Student: How can a nanobody grip a site where greasy side chains sit among polar and charged ones? The target is an ArsR family transcriptional regulator from Methanosarcina.

Target sequence: MKKYIFTAFAVGMMRSNLITILLSSEKRTNLLILLKEKPRTIEEINNELDTNSVAILPQLKKLKENGLVIQEKKIYKLSLLGKIIVRKMDSLVKAFRRLENDCK

Starting nanobody: QVQLQESGGGSVQAGGSLRLSCVASGSIFEINTTDWYRQAPGKQRELVAGISSNGRTRYGDFVKGRFTISRDNAKNTVYLQMDSLKPEDTAVYYCAAAASTPDGYYDVYWGHGTQVTVSS

This is the structural model for those sequences.
């Protein structure tokens, strides 16, 4: 009982914050998908997403603060949680794109 | 800690030119990118131009070849040459930089802004 209560509480807290992070920014979603392929430097991220460091660093900080991304020196990569989330999110992103096209 | 200081703003007639400068100083370890943003009253801040340490440049769609960003690494200075200015370019222009901290990760620094006013 105590274990299940703590697990449900932790998931509830992370669920609310992570849902907001994922649904509120296509830029953050694309960043997570990009890091699924391999760890990357900020220069690689900027090139792949056609963006710049001033725009993307706040997004990386939000992902780090929420435990989805870790930084080792100048390399960004998915955390274990980030890898799990991206695997589930790929299906969700495809579903959203399908729904968007159907509603047009 | 990095400090950014803009200069070169002012008033100009439509069709005129201005050159903005952004000088970086302080505890500079490595500047990754330097950007110019602008914000007109009642509007959101928007990217004007950016230049990375490897020389890659980016421009906002509204620039359409009228502005050119460049860098002088010896002076830690980034320039924005603005030509064919329009009244719509009237805004406060901000310099921003992504630079390394002593801990080896990046942080973002902002200048105080310089006013650009383009009269009809």
């Amino acid at each position: 009982m105590k274990k299940y209560i703590f697990t449900a509480f932790a998931v509830g807290m992370m669920r609310s914050n992570l849902i907001t992070i994922l649904l509120s920014s296509e830029k953050r979603t694309n960043l997570l998908i990009l890091l699924k392929e391999k760890p990357r430097t900020i220069e690689e991220i900027n090139n792949e997403l056609d963006t710049n460091s001033v725009a993307i660093l706040p997004q990386l900080k939000k992902l780090k603060e929420n435990g989805l991304v870790i930084q080792e020196k100048k390399i960004y990569k998915l955390s274990l949680l980030g890898k799990i989330i991206v695997r589930k999110m790929d299906s969700l992103v495809k579903a959203f794109r399908r729904l968007e096209n159907d509603c047009k | 800690q990095v400090q950014l200081q803009e200069s070169g703003g002012g008033s100009v007639q439509a069709g005129g030119s201005l050159r903005l400068s952004c000088v970086a100083s302080g505890s500079i370890f490595e500047i990754n990118t330097t950007d110019w943003y602008r914000q007109a009253p009642g509007k959101q801040r928007e990217l004007v131009a950016g230049i990375s340490s490897n020389g890659r440049t980016r421009y906002g769609d509204f620039v359409k070849g009228r502005f050119t960003i460049s860098r002088d690494n010896a002076k830690n200075t980034v320039y924005l040459q603005m030509d064919s200015l329009k009244p719509e370019d009237t805004a406060v222009y901000y310099c921003a930089a992504a630079a390394s901290t002593p801990d080896g990760y990046y942080d973002v620094y902002w200048g105080h802004g310089t006013q650009v006013t383009v009269s009809s």

Tutor: It has to cover the nonpolar surface while giving partners to the polar groups it shields from water. At the start, binder Asp35, Tyr37, Ala96, Val108 and Trp110 surround target Val54, and binder Tyr106 lies against target Ile42, Leu57 and Lys74. Hydrogen bonds and salt bridges border these contacts. Numbering runs sequentially along each chain, not by an antibody scheme. Every complex here is a computed model, and every outcome is a prediction drawn from it.

Student: What does Thr33Val + Tyr105Trp do to the binder?

Tutor: That mutant scores far below the starting design. Thr33 in CDR1 originally rests on target Ser53, and Tyr105 in CDR3 on target Gln71. The swaps remove two hydroxyls and enlarge a ring, but no reliable binding arrangement emerges to show which change matters.

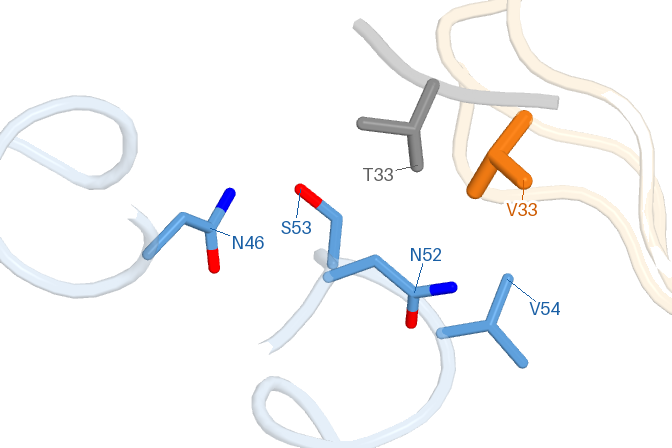
Thr33Val, with the old side chain gray, the new one orange, and target Asn46, Asn52, Ser53 and Val54 blue. Here and below, any dashes link polar atoms that lie close in one sampled model; the text follows the consensus of the predictions, so the two can differ.

Student: And Arg58Tyr, in CDR2?

Tutor: It scores above the start and becomes the current lead. Arg58 gives up a salt bridge with target Asp50, and the tyrosine settles against target Asn52, while binder Asp35 loses its hydrogen bond to that asparagine. A ring lying against Asn52 may be worth more than a charge pair that must compete with water.

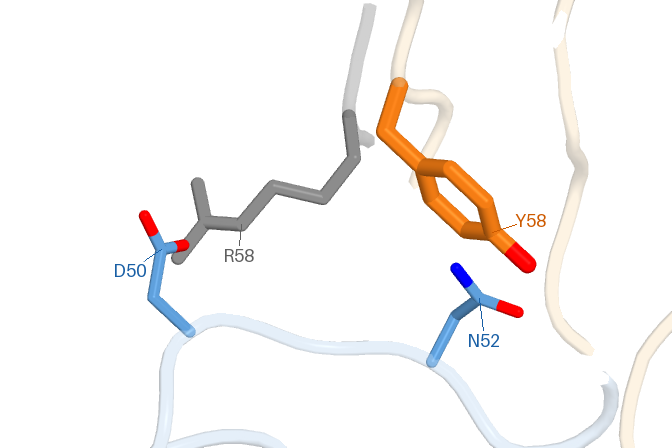
Arg58Tyr beside target Asp50 and Asn52.

Student: With Tyr58 in place, how does Asp35Tyr + Ala97Met fare?

Tutor: It scores far below the current lead. Asp35 sits against target Val54, which Ala97 only grazes. Both replacements are much larger, so crowding is plausible, though the modelled complex is too uncertain to show it.

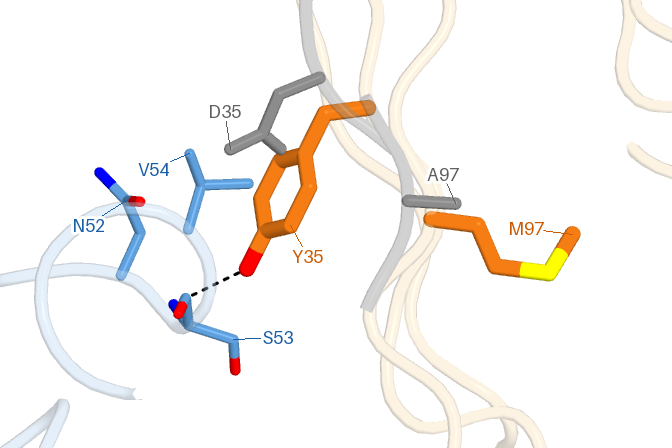
Asp35Tyr + Ala97Met with target Asn52, Ser53 and Val54.

Student: What about Glu30Asp + Ala96Met?

Tutor: This pair also scores far below the lead, with no dependable placement on the target. Shortening Glu30 could strain its salt bridge to target Lys74, and methionine may not fit where little Ala96 meets target Val54. Either could account for the drop.

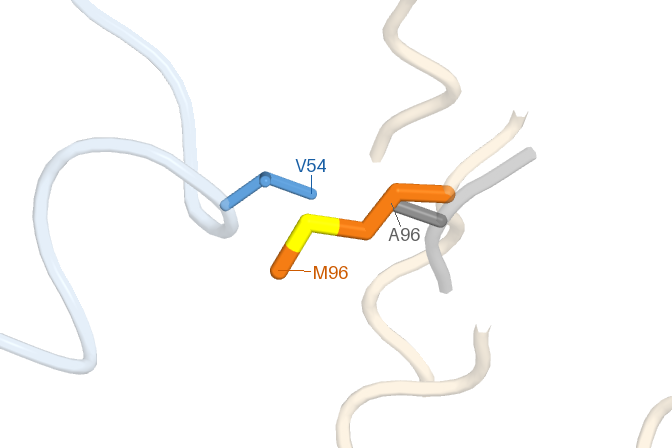
Ala96Met next to target Val54.

Student: Suppose the swaps are Asn32Tyr + Gly104Gln.

Tutor: The mutant scores far below the lead. Asn32 hydrogen-bonds to target Glu43 and Ser53, while Gly104 skims target Gln71, Lys73 and Lys74. Tyrosine probably cannot reproduce the short amide's bonding geometry, but the new contacts are too uncertain to read.

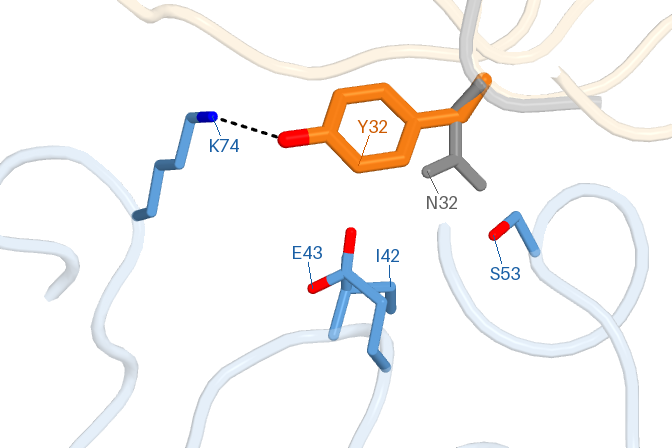
Asn32Tyr among target Ile42, Glu43, Ser53 and Lys74.

Student: How does Thr33Ser + Asp35His compare?

Tutor: Again it scores far below the lead, without a convincing docked position. In the lead, Thr33 only brushes target Ser53 and Val54, whereas Asp35 presses on Val54. Serine removes just a methyl group and histidine adds a ring, so the histidine is the likelier problem.

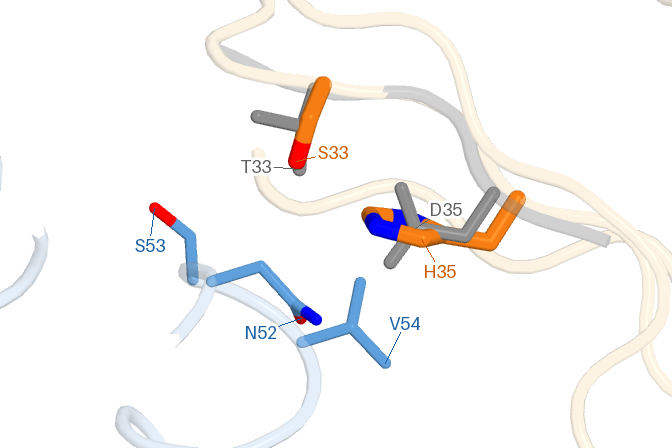
Thr33Ser + Asp35His near target Asn52, Ser53 and Val54.

Student: And Thr33Ser + Val108Asn?

Tutor: That scores above the lead, and both swaps are carried forward. Ser33 touches the target as lightly as threonine does. Asn108 in CDR3 keeps valine's contacts with target Val54 and Leu57 and adds a hydrogen bond to the Val54 backbone. Binder Asp35 also regains its bond to target Asn52. The amide seems to satisfy a polar group without sacrificing packing, although neither swap is tested alone.

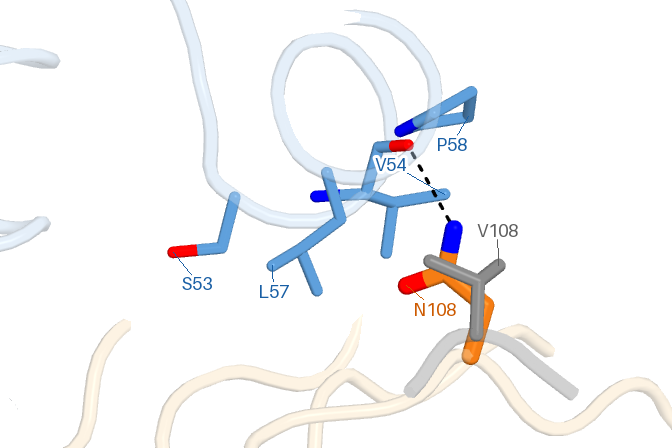
Val108Asn against target Ser53, Val54, Leu57 and Pro58.

Student: What happens with Tyr106Asp by itself?

Tutor: It scores far below the new lead. The tyrosine covers target Ile42, Leu57 and Lys74. Of those, aspartate keeps only Leu57, though it hydrogen-bonds to target Gln71 and Tyr76. Binder Asn32 also loses its bonds to target Glu43 and Ser53, and Asp35 its bond to target Asn52. The ring apparently both covers nonpolar surface and steadies the rest of the interface, which the new polar contacts cannot make up for.

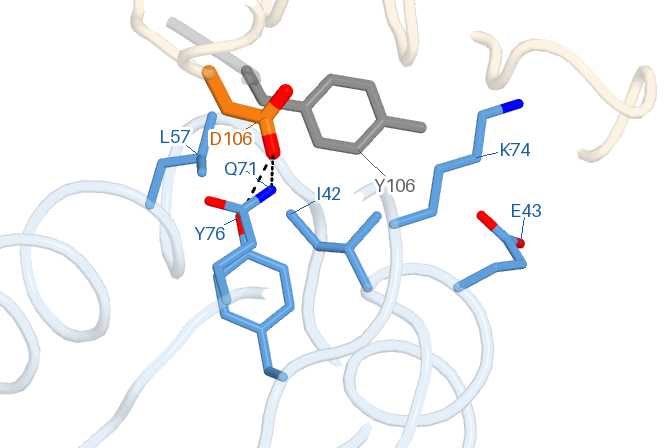
Tyr106Asp with target Ile42, Glu43, Leu57, Gln71, Lys74 and Tyr76.

Student: Where does Asp35Thr + Ala97Arg land?

Tutor: It scores far below the lead. Threonine still meets target Val54 but lacks aspartate's hydrogen bond to target Asn52, and Arg97 hardly reaches Val54, just like alanine. In the binder's framework, Tyr37 loses its own bond to Asn52 and Trp110 comes off Val54. The pair seems to loosen this whole cluster.

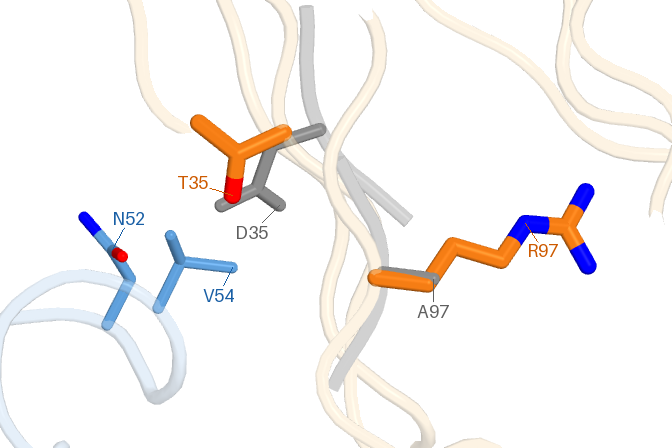
Asp35Thr + Ala97Arg beside target Asn52 and Val54.

Student: What of Ser33Arg + Ser100Gly?

Tutor: This mutant scores far below the lead and cannot be placed with confidence. Ser33 lies close to target Ser53 and Val54, where arginine may lack room. Ser100 has no lasting target contact, but glycine there could make CDR3 floppier.

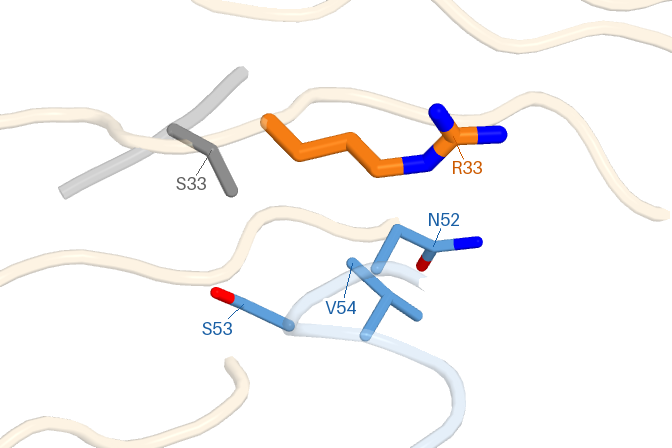
Ser33Arg near target Asn52, Ser53 and Val54.

Student: And Gly104Arg + Asp107Gln?

Tutor: It too scores far below the lead, and its binding geometry is unresolved. Gly104 sits near target Lys73 and Lys74, and Asp107 glances off target Leu57. Adding a positive charge while removing a negative one could be unfavorable near those lysines.

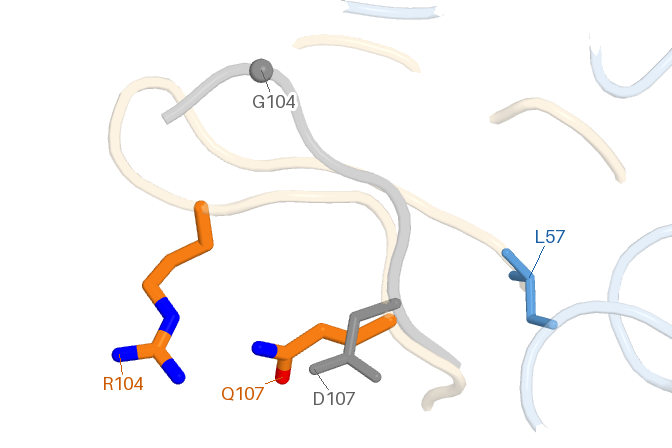
Gly104Arg + Asp107Gln laid onto the earlier design's pose, with target Leu57.

Student: How about Tyr58Trp + Tyr105Arg?

Tutor: The pair scores below the lead. Tryptophan still rests on target Asn52, but Arg105 trades tyrosine's contact with target Gln71 for a position near target Lys64, where like charges should repel. Binder Asp35 and Tyr37 lose their bonds to Asn52, and Tyr106 leaves target Lys74. Repulsion, the larger ring at 58, or both may be responsible.

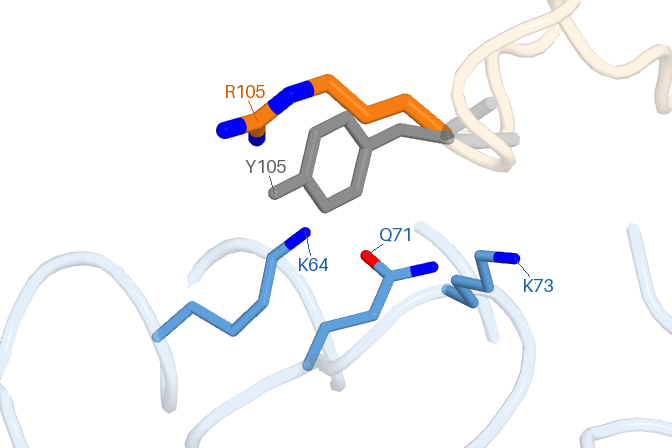
Tyr105Arg among target Lys64, Gln71 and Lys73.

Student: What comes of Asn32Phe + Asn108Pro?

Tutor: A mutant that scores far below the lead. Phenylalanine cannot make Asn32's hydrogen bonds to target Glu43 and Ser53. Proline shifts onto target Pro58 and gives up the bond to the Val54 backbone. Binder Asp35 loses its bond to target Asn52, and Tyr106 its contact with target Ile42. A new salt bridge from binder Asp107 to target Lys61 evidently does not compensate.

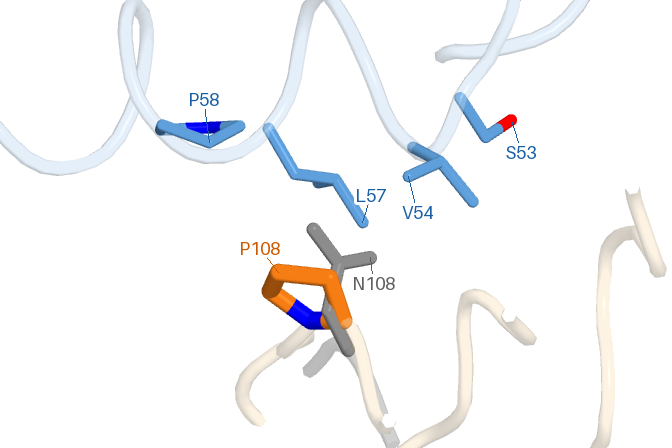
Asn108Pro with target Ser53, Val54, Leu57 and Pro58.

Student: And Tyr58Arg + Tyr106Gly?

Tutor: That scores far below the lead, with no trustworthy complex. It removes one ring from target Asn52 and another from target Ile42, Leu57 and Lys74. The single swaps at these positions each favor tyrosine, so both losses probably contribute.

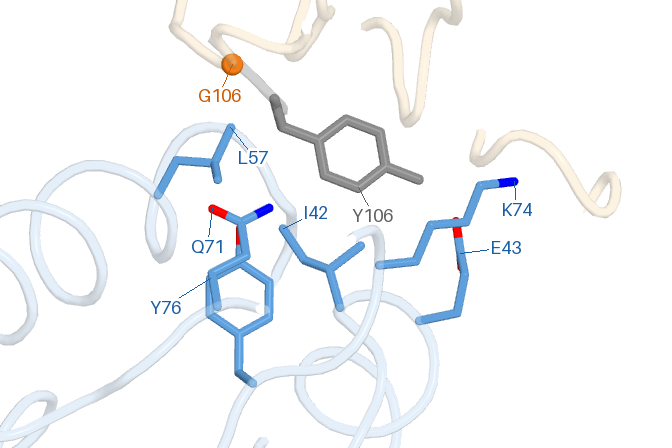
Tyr106Gly beside target Ile42, Glu43, Leu57, Gln71, Lys74 and Tyr76.

Student: How does Pro102Glu + Gly104Tyr do?

Tutor: It scores above the current lead and takes its place. Where glycine offers almost no contact, Tyr104 lies against target Lys73 and Lys74, although binder Tyr106 lets go of Lys74. Lysine's long hydrocarbon stem makes a good surface for a ring, which may be what the glutamine and arginine mutants at 104 lack. Glu102 finds no stable partner, yet its charge or the removal of proline could help, so the credit stays with the pair.

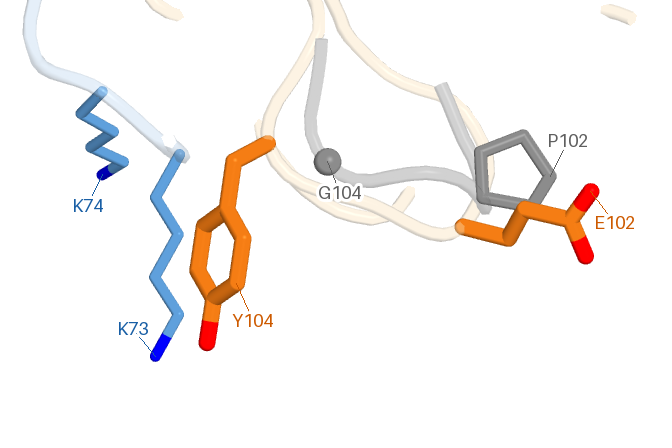
Pro102Glu + Gly104Tyr with target Lys73 and Lys74.

Student: From there, what about Ala98Pro + Tyr106His?

Tutor: The mutant scores far below the lead, and its position on the target is uncertain. Ala98 rests on target Ser53, and Tyr106 on target Ile42 and Leu57. Proline may distort the loop, while the smaller, more polar histidine may cover those greasy residues less well.

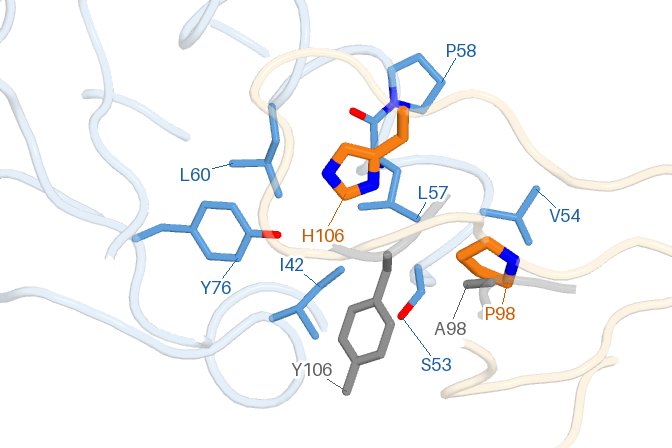
Ala98Pro + Tyr106His laid onto the earlier design's pose, with target residues including Ile42, Ser53, Val54 and Leu57.

Student: And Arg56Gln + Tyr58Ile?

Tutor: It scores below the lead. Arg56, paired with target Asp50 at the start, has no regular partner by now, and glutamine merely brushes target Asn47. Isoleucine still contacts target Asn52, so the contacts do not explain the drop. A branched chain may match that flat amide less well than a ring does.

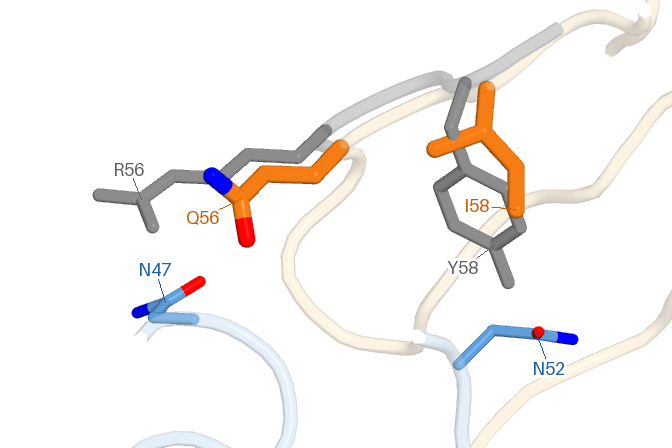
Arg56Gln + Tyr58Ile near target Asn47 and Asn52.

Student: Which design comes out best overall?

Tutor: The one carrying Thr33Ser + Arg58Tyr + Pro102Glu + Gly104Tyr + Val108Asn. It scores far above the start, and its interface is predicted with confidence.

Final nanobody: QVQLQESGGGSVQAGGSLRLSCVASGSIFEINSTDWYRQAPGKQRELVAGISSNGRTYYGDFVKGRFTISRDNAKNTVYLQMDSLKPEDTAVYYCAAAASTEDYYYDNYWGHGTQVTVSS

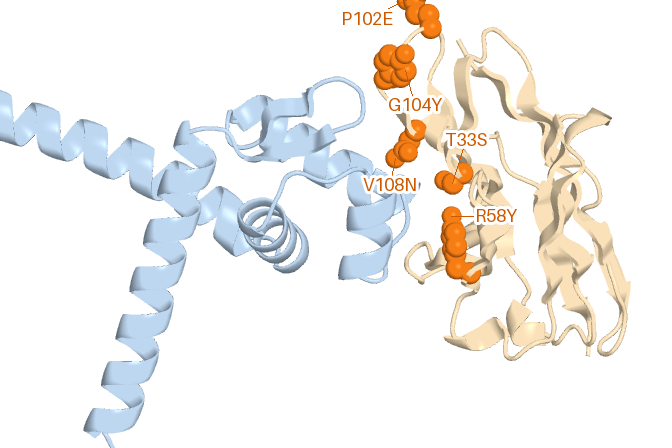
The whole final complex, with the target pale blue, the binder pale orange, and side chains that differ from the start as orange spheres.

Student: So what does this target want from a binder?

Tutor: The predictions favor tyrosine at 106 over target Ile42 and Leu57, and at 58 against target Asn52. Single swaps support both. The best design also sets Tyr104 along target Lys73 and Lys74, keeps Tyr105 on target Gln71, and pairs Glu30 with Lys74.

Around target Val54, the models favor keeping small Ala96 and the framework rings Tyr37 and Trp110, with Ala98 and a small residue at 33 beside target Ser53. They also favor short polar side chains with definite partners: Asn32 for target Glu43 and Ser53, Asp35 for target Asn52, and Asn108 for the Val54 backbone.

The clearest thing to avoid is losing the tyrosine at 106. More tentatively, since those swaps come in pairs, the predictions disfavor added bulk at 33, 35, 96 or 97, removal of the hydrogen-bonding groups at 32, 35 or 108, and positive charge at 104 or 105 near the target's lysines.